# Reshaping a nanobody against a bacterial dUMP phosphatase

The nanobody in this study covers a mixed surface on dUMP phosphatase from Gammaproteobacteria: several helices, the exposed edge of a strand, and a leucine-rich hydrophobic patch. Its CDR1 and CDR2 loops rest on the helices, while CDR3 reaches the strand and the patch. All structures and binding effects here are computed estimates, untested by experiment.

Target sequence: MLKEWDWILFDADDTLFHFDAYAGLQRLFQQYDVVFSADDYQEYQSVNKPLWVEYQNGAITALQLQHQRFQGWADRLNVTPLDLNNGFLSAMAELCLPLTGAVNLLNSLKGNVKMGIITNGFTALQQIRLERTGFLDYFDLLVISEQVGHAKPHPAIFDHALEKMGNPSRERVMMVGDNPDSDILGGMRAGLATCWLNADNRPLPDGITPTWQVATLQELEEILIA

Starting nanobody: QVQLQESGGGLVQPGSSLRLSCAASGFNFDLSYMHWVRQAPGKGPEWVSSIDNSSIFKNYATSVKGRFSISRDNPSKTLYLQMNSLRPEDSAVYYCAREEAYEVKRSVSALDYRGQGTQVTVSS

A model of the two together, with the target as the first chain:
């Protein structure tokens, strides 16, 4: 099965790395003597999630998203939104851990398939996480939406990634991710094979037809090495 | 048309300080990790320091840690290296470098340093 693939593209957050935003925010706000509760997190996400939709649709920049999501807390604490955002990214880098099965999967692929990352996440967090997890040596490509100017699922970010790969046959490229509306939809529209990492056993959204659906990266490894 | 122009080097005595500058153009500086690399005569390039695009994550080679400080000013598209307590072994041509777009950094060979560099010479 490995010989059928030239490239595998991975999403980063909740595909290769745990993205425990609640833990990151708790660590951030502890520096300001705030006990960040589950209710605080729910309020945070009521602001953060719509802003990510606006970013994905091209309505705001990554910098605008990072500022606006912290504006309310920055006002309460008499600090800048950048202070909070930068502290949050620092906390997320400190807490970064590979998903279960990620190291084994990447070891099985190394030397057999070229690997890349395609992410809507922020530039500042990407390289440092690869360094701290020991993942630098696995990947030949890192495609970041704010650098390209288009977010997943927009075809432009996938077309850009494929150009940087040297324009391989699209049927020999797989996209792996946890978000069906960005990773899988984008990969399908780009003519790639797709693997949906569905750890929570969510139902398939309408119009989304992944090539494979797995609950764990170990299951994907078993498919690829068979 | 990526351009990197280093300046601020010179001939100084041991224990002196210097501040290097790097003026950048032709790429999105504000979204790039930036690096300092140095090369002494007859040696391969040596990584010195790095800084992320938002100045959150700064790293230093063990040989310079505690003596050198990296910084950047995104509005002016300028990278800096403050070098304190200079030693003869710091003598080199210093280059600023950007990470090649869309490549994962593995070594100094993956860094794009296209400038002429700035000579730092530390001697008594």
């Amino acid at each position: 099965m490995l010989k059928e693939w030239d490239w595998i593209l991975f999403d980063a957050d909740d595909t290769l790395f745990h993205f425990d935003a609640y833990a990151g925010l708790q660590r951030l706000f502890q520096q300001y003597d705030v006990v960040f509760s589950a209710d605080d997190y729910q309020e945070y996400q009521s602001v953060n999630k719509p802003l990510w939709v606006e970013y994905q649709n091209g309505a705001i920049t990554a910098l605008q998203l990072q500022h606006q999501r912290f504006q309310g807390w920055a006002d309460r604490l008499n600090v800048t939104p950048l202070d909070l955002n930068n502290g949050f990214l620092s906390a997320m880098a400190e807490l970064c851990l590979p998903l279960t099965g990620a190291v084994n999967l990447l070891n099985s692929l190394k030397g057999n398939v070229k690997m890349g990352i395609i992410t809507n996440g922020f530039t500042a967090l990407q390289q440092i996480r690869l360094e701290r997890t020991g993942f630098l040596d696995y990947f030949d490509l890192l495609v970041i939406s704010e650098q390209v100017g288009h977010a997943k699922p927009h075809p432009a970010i996938f077309d850009h990634a494929l150009e940087k790969m040297g324009n391989p046959s699209r049927e020999r490229v797989m996209m792996v991710g946890d978000n069906p509306d960005s990773d899988i939809l984008g990969g399908m529209r780009a003519g790639l094979a797709t693997c949906w990492l569905n750890a929570d056993n969510r139902p398939l959204p309408d119009g989304i037809t992944p090539t494979w659906q797995v609950a764990t990266l170990q299951e994907l490894e078993e498919i690829l090495i068979a | 048309q990526v351009q990197l122009q280093e300046s601020g080097g010179g001939l100084v005595q041991p224990g002196s300080s210097l501040r290097l500058s790097c003026a950048a153009s032709g790429f999105n500086f504000d979204l790039s990790y930036m690096h300092w690399v140095r090369q002494a005569p007859g040696k391969g390039p040596e990584w010195v320091s790095s800084i992320d695009n938002s100045s959150i994550f700064k790293n230093y080679a063990t040989s310079v840690k505690g003596r050198f400080s990296i910084s950047r000013d995104n509005p002016s598209k300028t990278l800096y290296l403050q070098m304190n307590s200079l030693r003869p072994e710091d003598s080199a041509v210093y280059y600023c470098a950007r990470e090649e777009a869309y490549e994962v950094k593995r070594s100094v060979s993956a860094l794009d340093y296209r400038g002429q560099g700035t000579q730092v010479t530390v001697s008594s």

Residues are numbered sequentially along each chain, without an antibody numbering scheme. Each step makes paired substitutions in the binder, starting from the best design so far, so its outcome belongs to the pair.

## Step 1: L31D and R106E

Binder L31 packs against target E146 and Q147, and its backbone hydrogen-bonds to Q147. Binder R106 only grazes target L136. In the prediction, L31D with R106E seems to hurt binding badly, and the starting design stays.

The variant has no reliable pose, so contacts cannot explain the loss. One possibility is that added negative charge suits this partly acidic surface poorly.

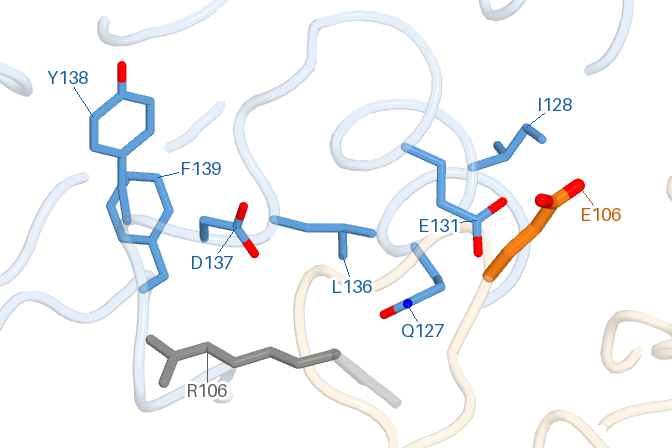
R106E, overlaid on the earlier pose, with the old side chain gray, the new one orange, and target residues including E131, L136 and D137 blue. Here and below, any dashes link polar atoms that lie close in one sampled model; a bond that most other predictions lack is treated as absent in the text.

## Step 2: E99Q and Y102G

Binder E99 lightly touches target Q127. Binder Y102 lies against target H160 and K164 and shares a backbone hydrogen bond with L142. The predicted effect of E99Q with Y102G is favorable, and both are carried forward.

Q99 now hydrogen-bonds to target Q127, while G102 keeps the strand bond. Binder Y33 gains bonds to the backbone of target T123 and Q127, and binder A101 meets target Q147. Removing the ring may let neighboring residues settle closer.

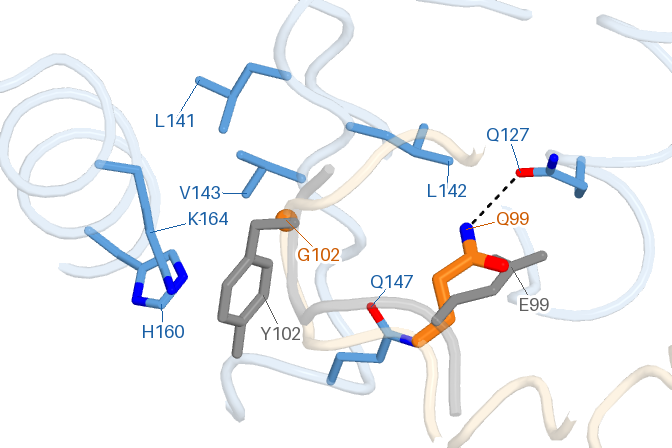
Y102G and E99Q with target Q127, L142, H160 and K164.

## Step 3: F57I and V104F

Binder F57 spans target S90, A93, A124 and I128, while binder V104 sits against target L136, F139, L141 and L142. With F57I and V104F, predicted affinity falls sharply, and neither is kept.

F104 reaches more of the target, but I57 retains only I128, and binder L31 loses target Q147. Isoleucine probably cannot bridge the helices as the ring does, and extra bulk at 104 may shift the binder.

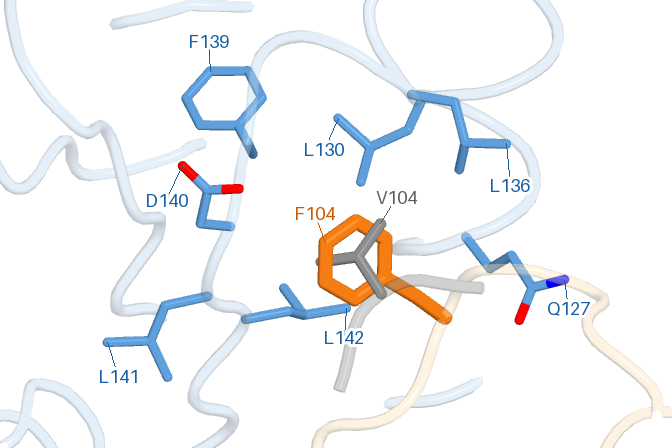
V104F among target Q127, L130, L136, F139 and L142.

## Step 4: A101E and E103T

Binder A101 rests on target Q147, and binder E103 skims target L142. If A101E and E103T go ahead, the best design so far is predicted to be outperformed. Both are adopted.

E101 keeps target Q147, packs against and hydrogen-bonds to H160, and holds K164 through a salt bridge and a backbone hydrogen bond. T103 remains peripheral. Glutamate's reach and charge plausibly suit this site, though removing the acid at 103 may also contribute.

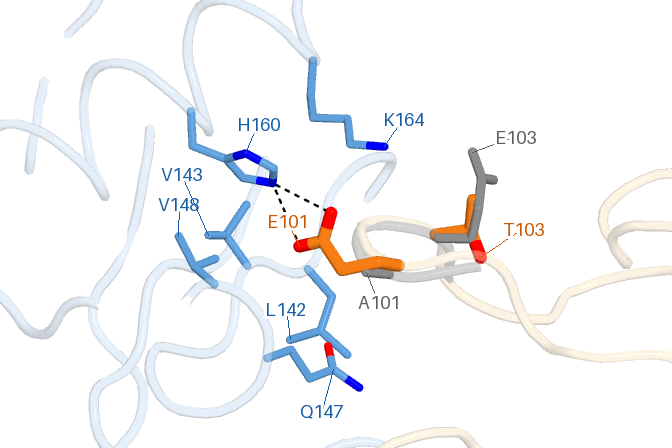
A101E and E103T with target L142, Q147, H160 and K164.

## Step 5: D52N and E101S

Binder D52 packs against target A124, while binder E101 engages target Q147, H160 and K164. The modeled effect of D52N with E101S on binding is strongly negative, so both are dropped.

N52 hydrogen-bonds to the backbone of target A124, which binder F57 no longer touches. S101 bonds to target Q147 but gives up H160 and K164, probably because serine is too short to span the site.

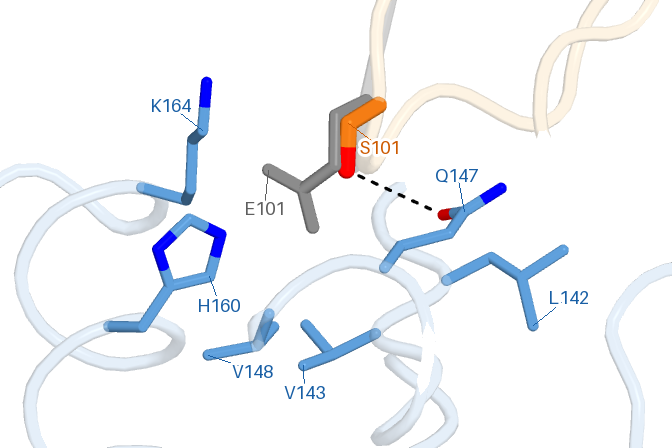
E101S beside target Q147, H160 and K164.

## Step 6: E101D and G102E

Binder E101 links target Q147, H160 and K164, and binder G102 pairs with the backbone of target L142. Computed against the best design so far, E101D with G102E comes out negative for binding and is set aside.

D101 retains only packing against target Q147. E102 keeps the strand bond, touches target L141, H160 and K164, and hydrogen-bonds to H160. Moving the glutamate one position along apparently fails to replace its former interactions.

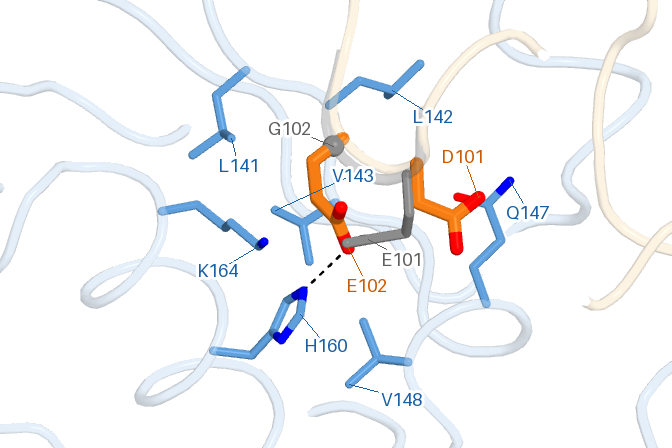
G102E and E101D with target L141, Q147, H160 and K164.

## Step 7: E100D and G102T

Binder E100 brushes target K164, and binder G102 supplies the backbone bond to target L142. In the model, E100D with G102T seems to hurt binding, and neither is retained.

D100 has no lasting contact, and T102 only grazes target D140, L141 and K164. Binder E101 takes over the L142 bond while losing its Q147 packing and backbone bond to K164. The branched threonine may push the loop out of register.

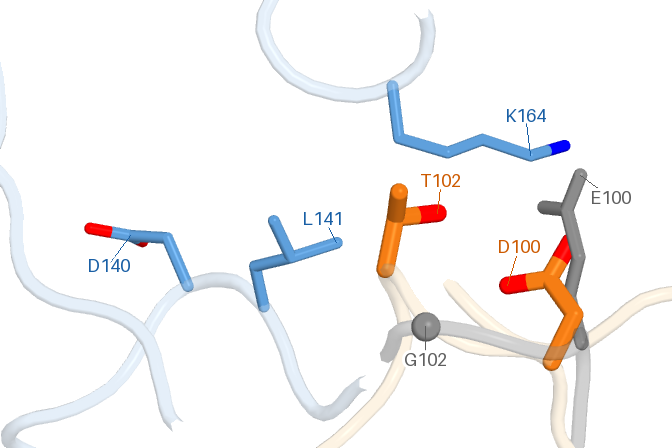
G102T and E100D near target D140, L141 and K164, with the old binder overlaid on the new pose.

## Step 8: N53Q and G102W

Binder N53 touches target T123 and hydrogen-bonds to the backbone of A124, while binder G102 bonds to target L142. The predicted effect of N53Q with G102W is highly detrimental, and the pair is discarded.

Q53 packs against target T123 and A124 without the hydrogen bond. W102 keeps the strand bond and leans on target K164, while binder E101 loses both links to that lysine. The large ring likely crowds its neighbor.

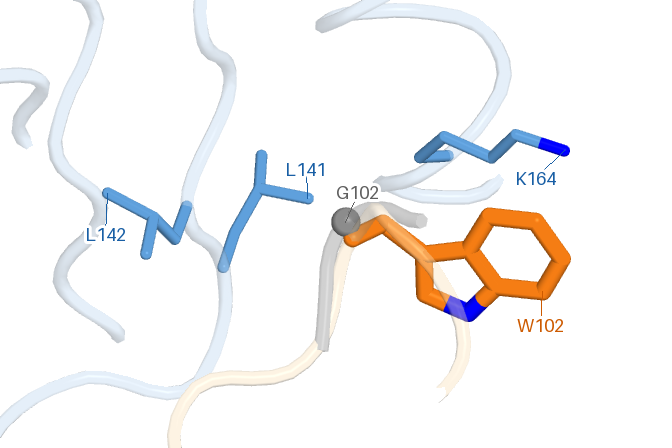
G102W beside target L141, L142 and K164.

## Step 9: N59Y and V104W

Binder N59 hydrogen-bonds to target E131, and binder V104 contacts target L136 and F139. With N59Y and V104W, modeled affinity falls, leaving the best design so far unchanged.

Y59 trades its bond for packing against target I128 and E131. W104 meets target Q127, L136 and L142 but misses F139. Binder Q99 loses its bond to target Q127, and binder R106 switches its salt bridge from target D140 to E131. Tryptophan may be too bulky to fit without disturbing its surroundings.

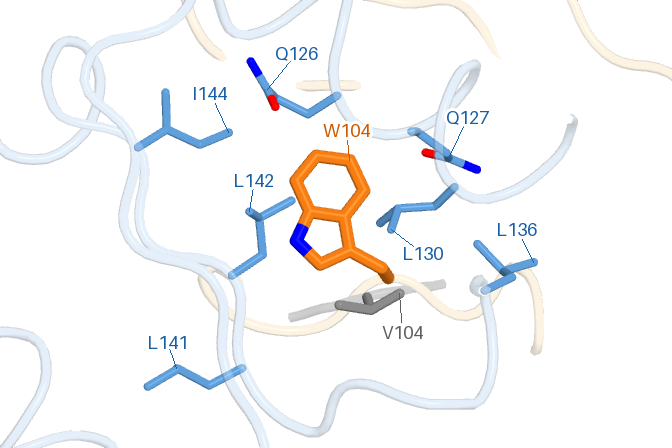
V104W among target Q127, L130, L136 and L142.

## Step 10: S54Y and E101T

Binder S54 makes glancing contact with target N86 and A124, while binder E101 holds target Q147, H160 and K164. If S54Y and E101T go ahead, the best design so far is expected to remain the better binder, so it stays.

Y54 reaches target L63 and Q66, hydrogen-bonding to the latter. T101 keeps only the backbone bond to target K164. The new contacts probably do not repay what the shorter side chain surrenders.

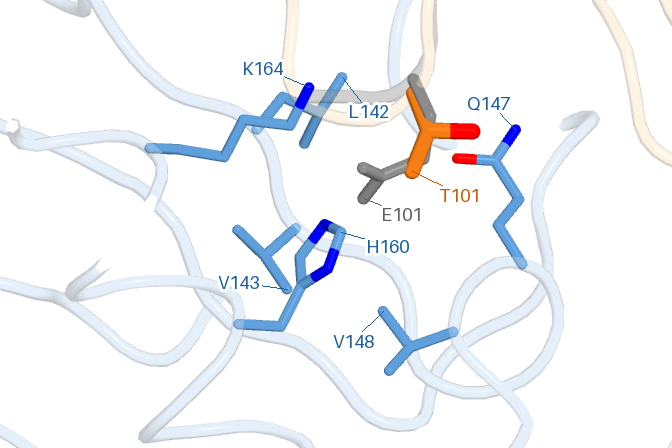
E101T beside target Q147, H160 and K164.

## Step 11: G102Y and T103E

Binder G102 bonds to the backbone of target L142, which binder T103 just brushes. G102Y and T103E restore the starting residues, and their predicted effect on binding is strongly negative. Neither is kept.

Y102 preserves the strand bond and packs against target L141 and K164, while E103 grazes target Q127. Binder E101 loses its H160 packing and both K164 links, suggesting that tyrosine and glutamate compete for the same space.

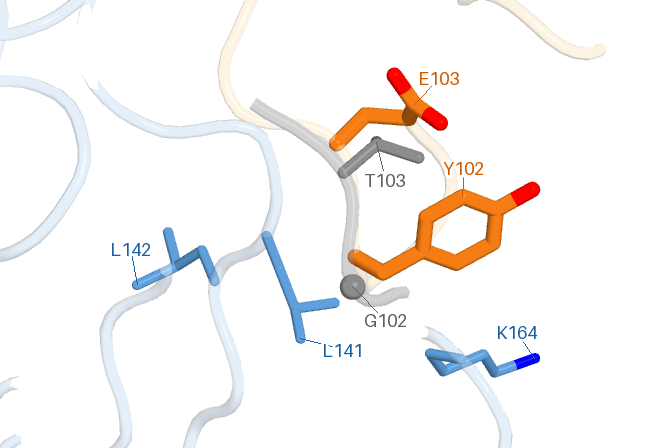
G102Y and T103E with target L141, L142 and K164.

## Step 12: L31V and A110D

Binder L31 lies against target E146 and Q147, whereas binder A110 has no persistent target contact. Computed against the best design so far, L31V with A110D is positive for binding, and both are carried forward.

V31 preserves leucine's contacts, including the backbone bond to target Q147, and D110 stays unengaged. Elsewhere, binder E100 gains a salt bridge to target K164, and binder V104 and R106 pick up target L130 and L136, respectively. A subtle repositioning is possible, but contacts at the substituted positions do not explain the gain.

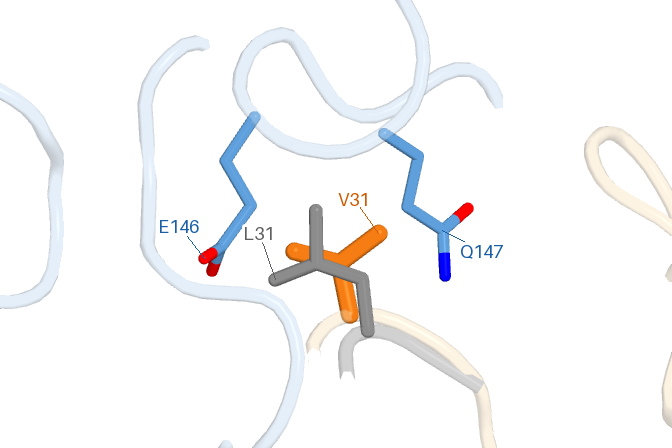
L31V beside target E146 and Q147.

## Step 13: G102L and V104W

Binder G102 pairs with target L142, and binder V104 nestles among target L130, L136, F139 and L142. In the prediction, G102L with V104W seems to hurt binding severely, and both are dropped.

L102 touches target K164 and cedes the strand bond to binder E101, while binder E100 loses its salt bridge. W104 reaches target Q127 but leaves L130 and F139. The added bulk probably displaces the loop.

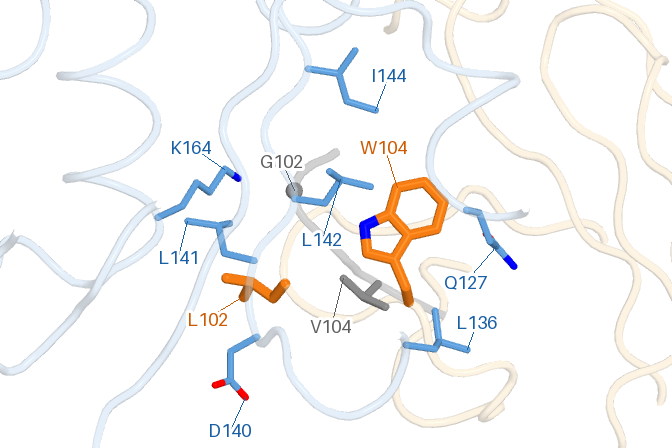
V104W and G102L with target Q127, L136, L142 and K164.

## Step 14: F57I and G102F

Binder F57 covers target S90, A93, A124 and I128, and binder G102 holds the backbone of target L142. The computed effect of F57I with G102F is highly detrimental, so neither advances.

I57 again keeps only target I128. F102 packs against target V143, V148, H160 and K164, but its strand bond disappears, as do the salt bridges from binder E100 and E101. The added packing appears to be a poor exchange.

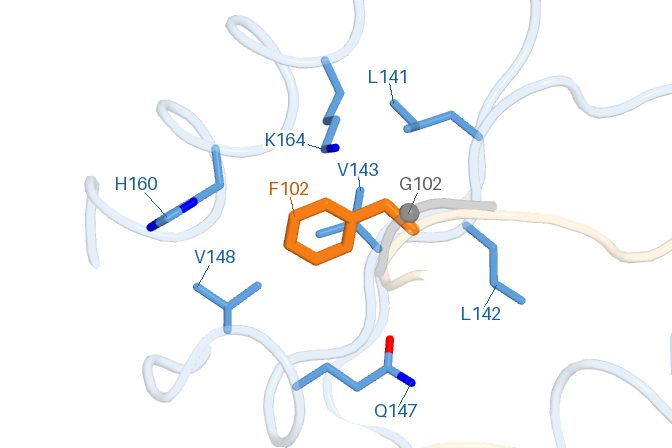
G102F among target V143, V148, H160 and K164.

## Step 15: E101L and V104I

Binder E101 engages target Q147, H160 and K164, while binder V104 occupies the hydrophobic patch. With E101L and V104I, predicted affinity stays about where it was, and the best design so far is retained.

L101 loses target H160 and the salt bridge but keeps the Q147 packing and backbone bond to K164. I104 contacts target L130, F139 and L142. Shape may therefore matter as much as charge at 101, unless isoleucine is offsetting a loss.

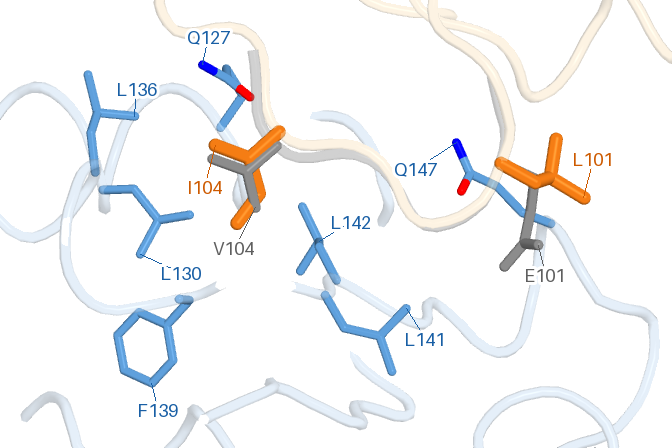
V104I and E101L with target L130, F139, L142 and Q147.

## Step 16: G102I and V104I

Binder G102 bonds to target L142, and binder V104 touches target L130, L136, F139 and L142. If G102I and V104I go ahead, the best design so far is predicted to remain much the better binder. Neither is adopted.

I102 packs against target L141 and K164 without the strand bond, and I104 keeps only target F139 and L142. Binder E100 and E101 also lose contacts. Since V104I appears in the neutral pair of step 15, branching at 102 is the likelier problem.

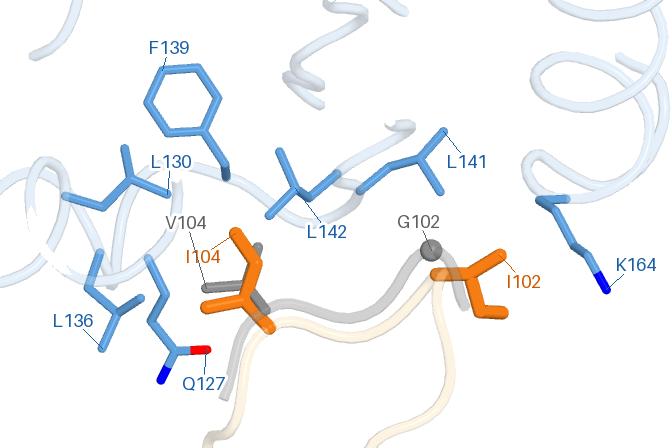
V104I and G102I with target F139, L141, L142 and K164.

## What this target wants from a binder

The best design overall comes from step 12 and carries L31V, E99Q, A101E, Y102G, E103T and A110D. It is predicted to bind far better than the start, with a confidently modeled interface.

Final nanobody: QVQLQESGGGLVQPGSSLRLSCAASGFNFDVSYMHWVRQAPGKGPEWVSSIDNSSIFKNYATSVKGRFSISRDNPSKTLYLQMNSLRPEDSAVYYCARQEEGTVKRSVSDLDYRGQGTQVTVSS

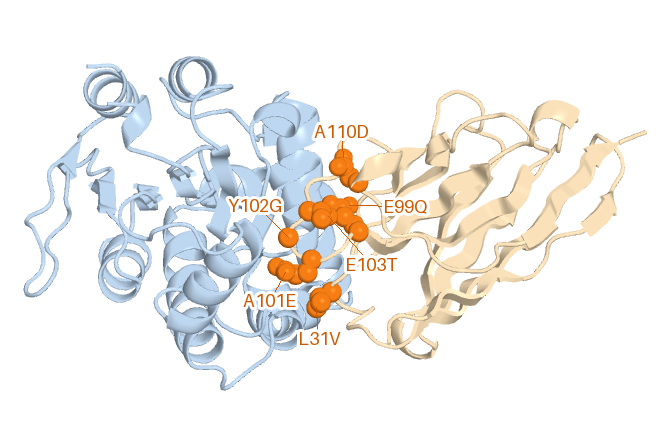
The final complex, with the target pale blue, the binder pale orange, and side chains that differ from the start as orange spheres.

On the helices, the predictions favor an aromatic ring at binder 57, spanning target S90, A93, A124 and I128. Binder Y33, N53 and Q99 provide hydrogen bonds around target T123, A124 and Q127, and a compact hydrophobic residue at binder 31 suits target E146 and Q147.

Along the strand, they favor glycine at binder 102, pairing with target L142 and apparently leaving room for binder E100 and E101 to reach target K164. Leucine appears tolerable at 101 alongside isoleucine at 104. A modest aliphatic side chain at 104 fits the patch formed by target L130, L136, F139 and L142.

The predictions disfavor pairs that put a side chain back at binder 102, shorten 101, place an aromatic ring at 104, replace F57 with isoleucine, or make both 31 and 106 acidic. On this surface, extra contacts from a larger residue seldom seem worth disturbing its neighbors.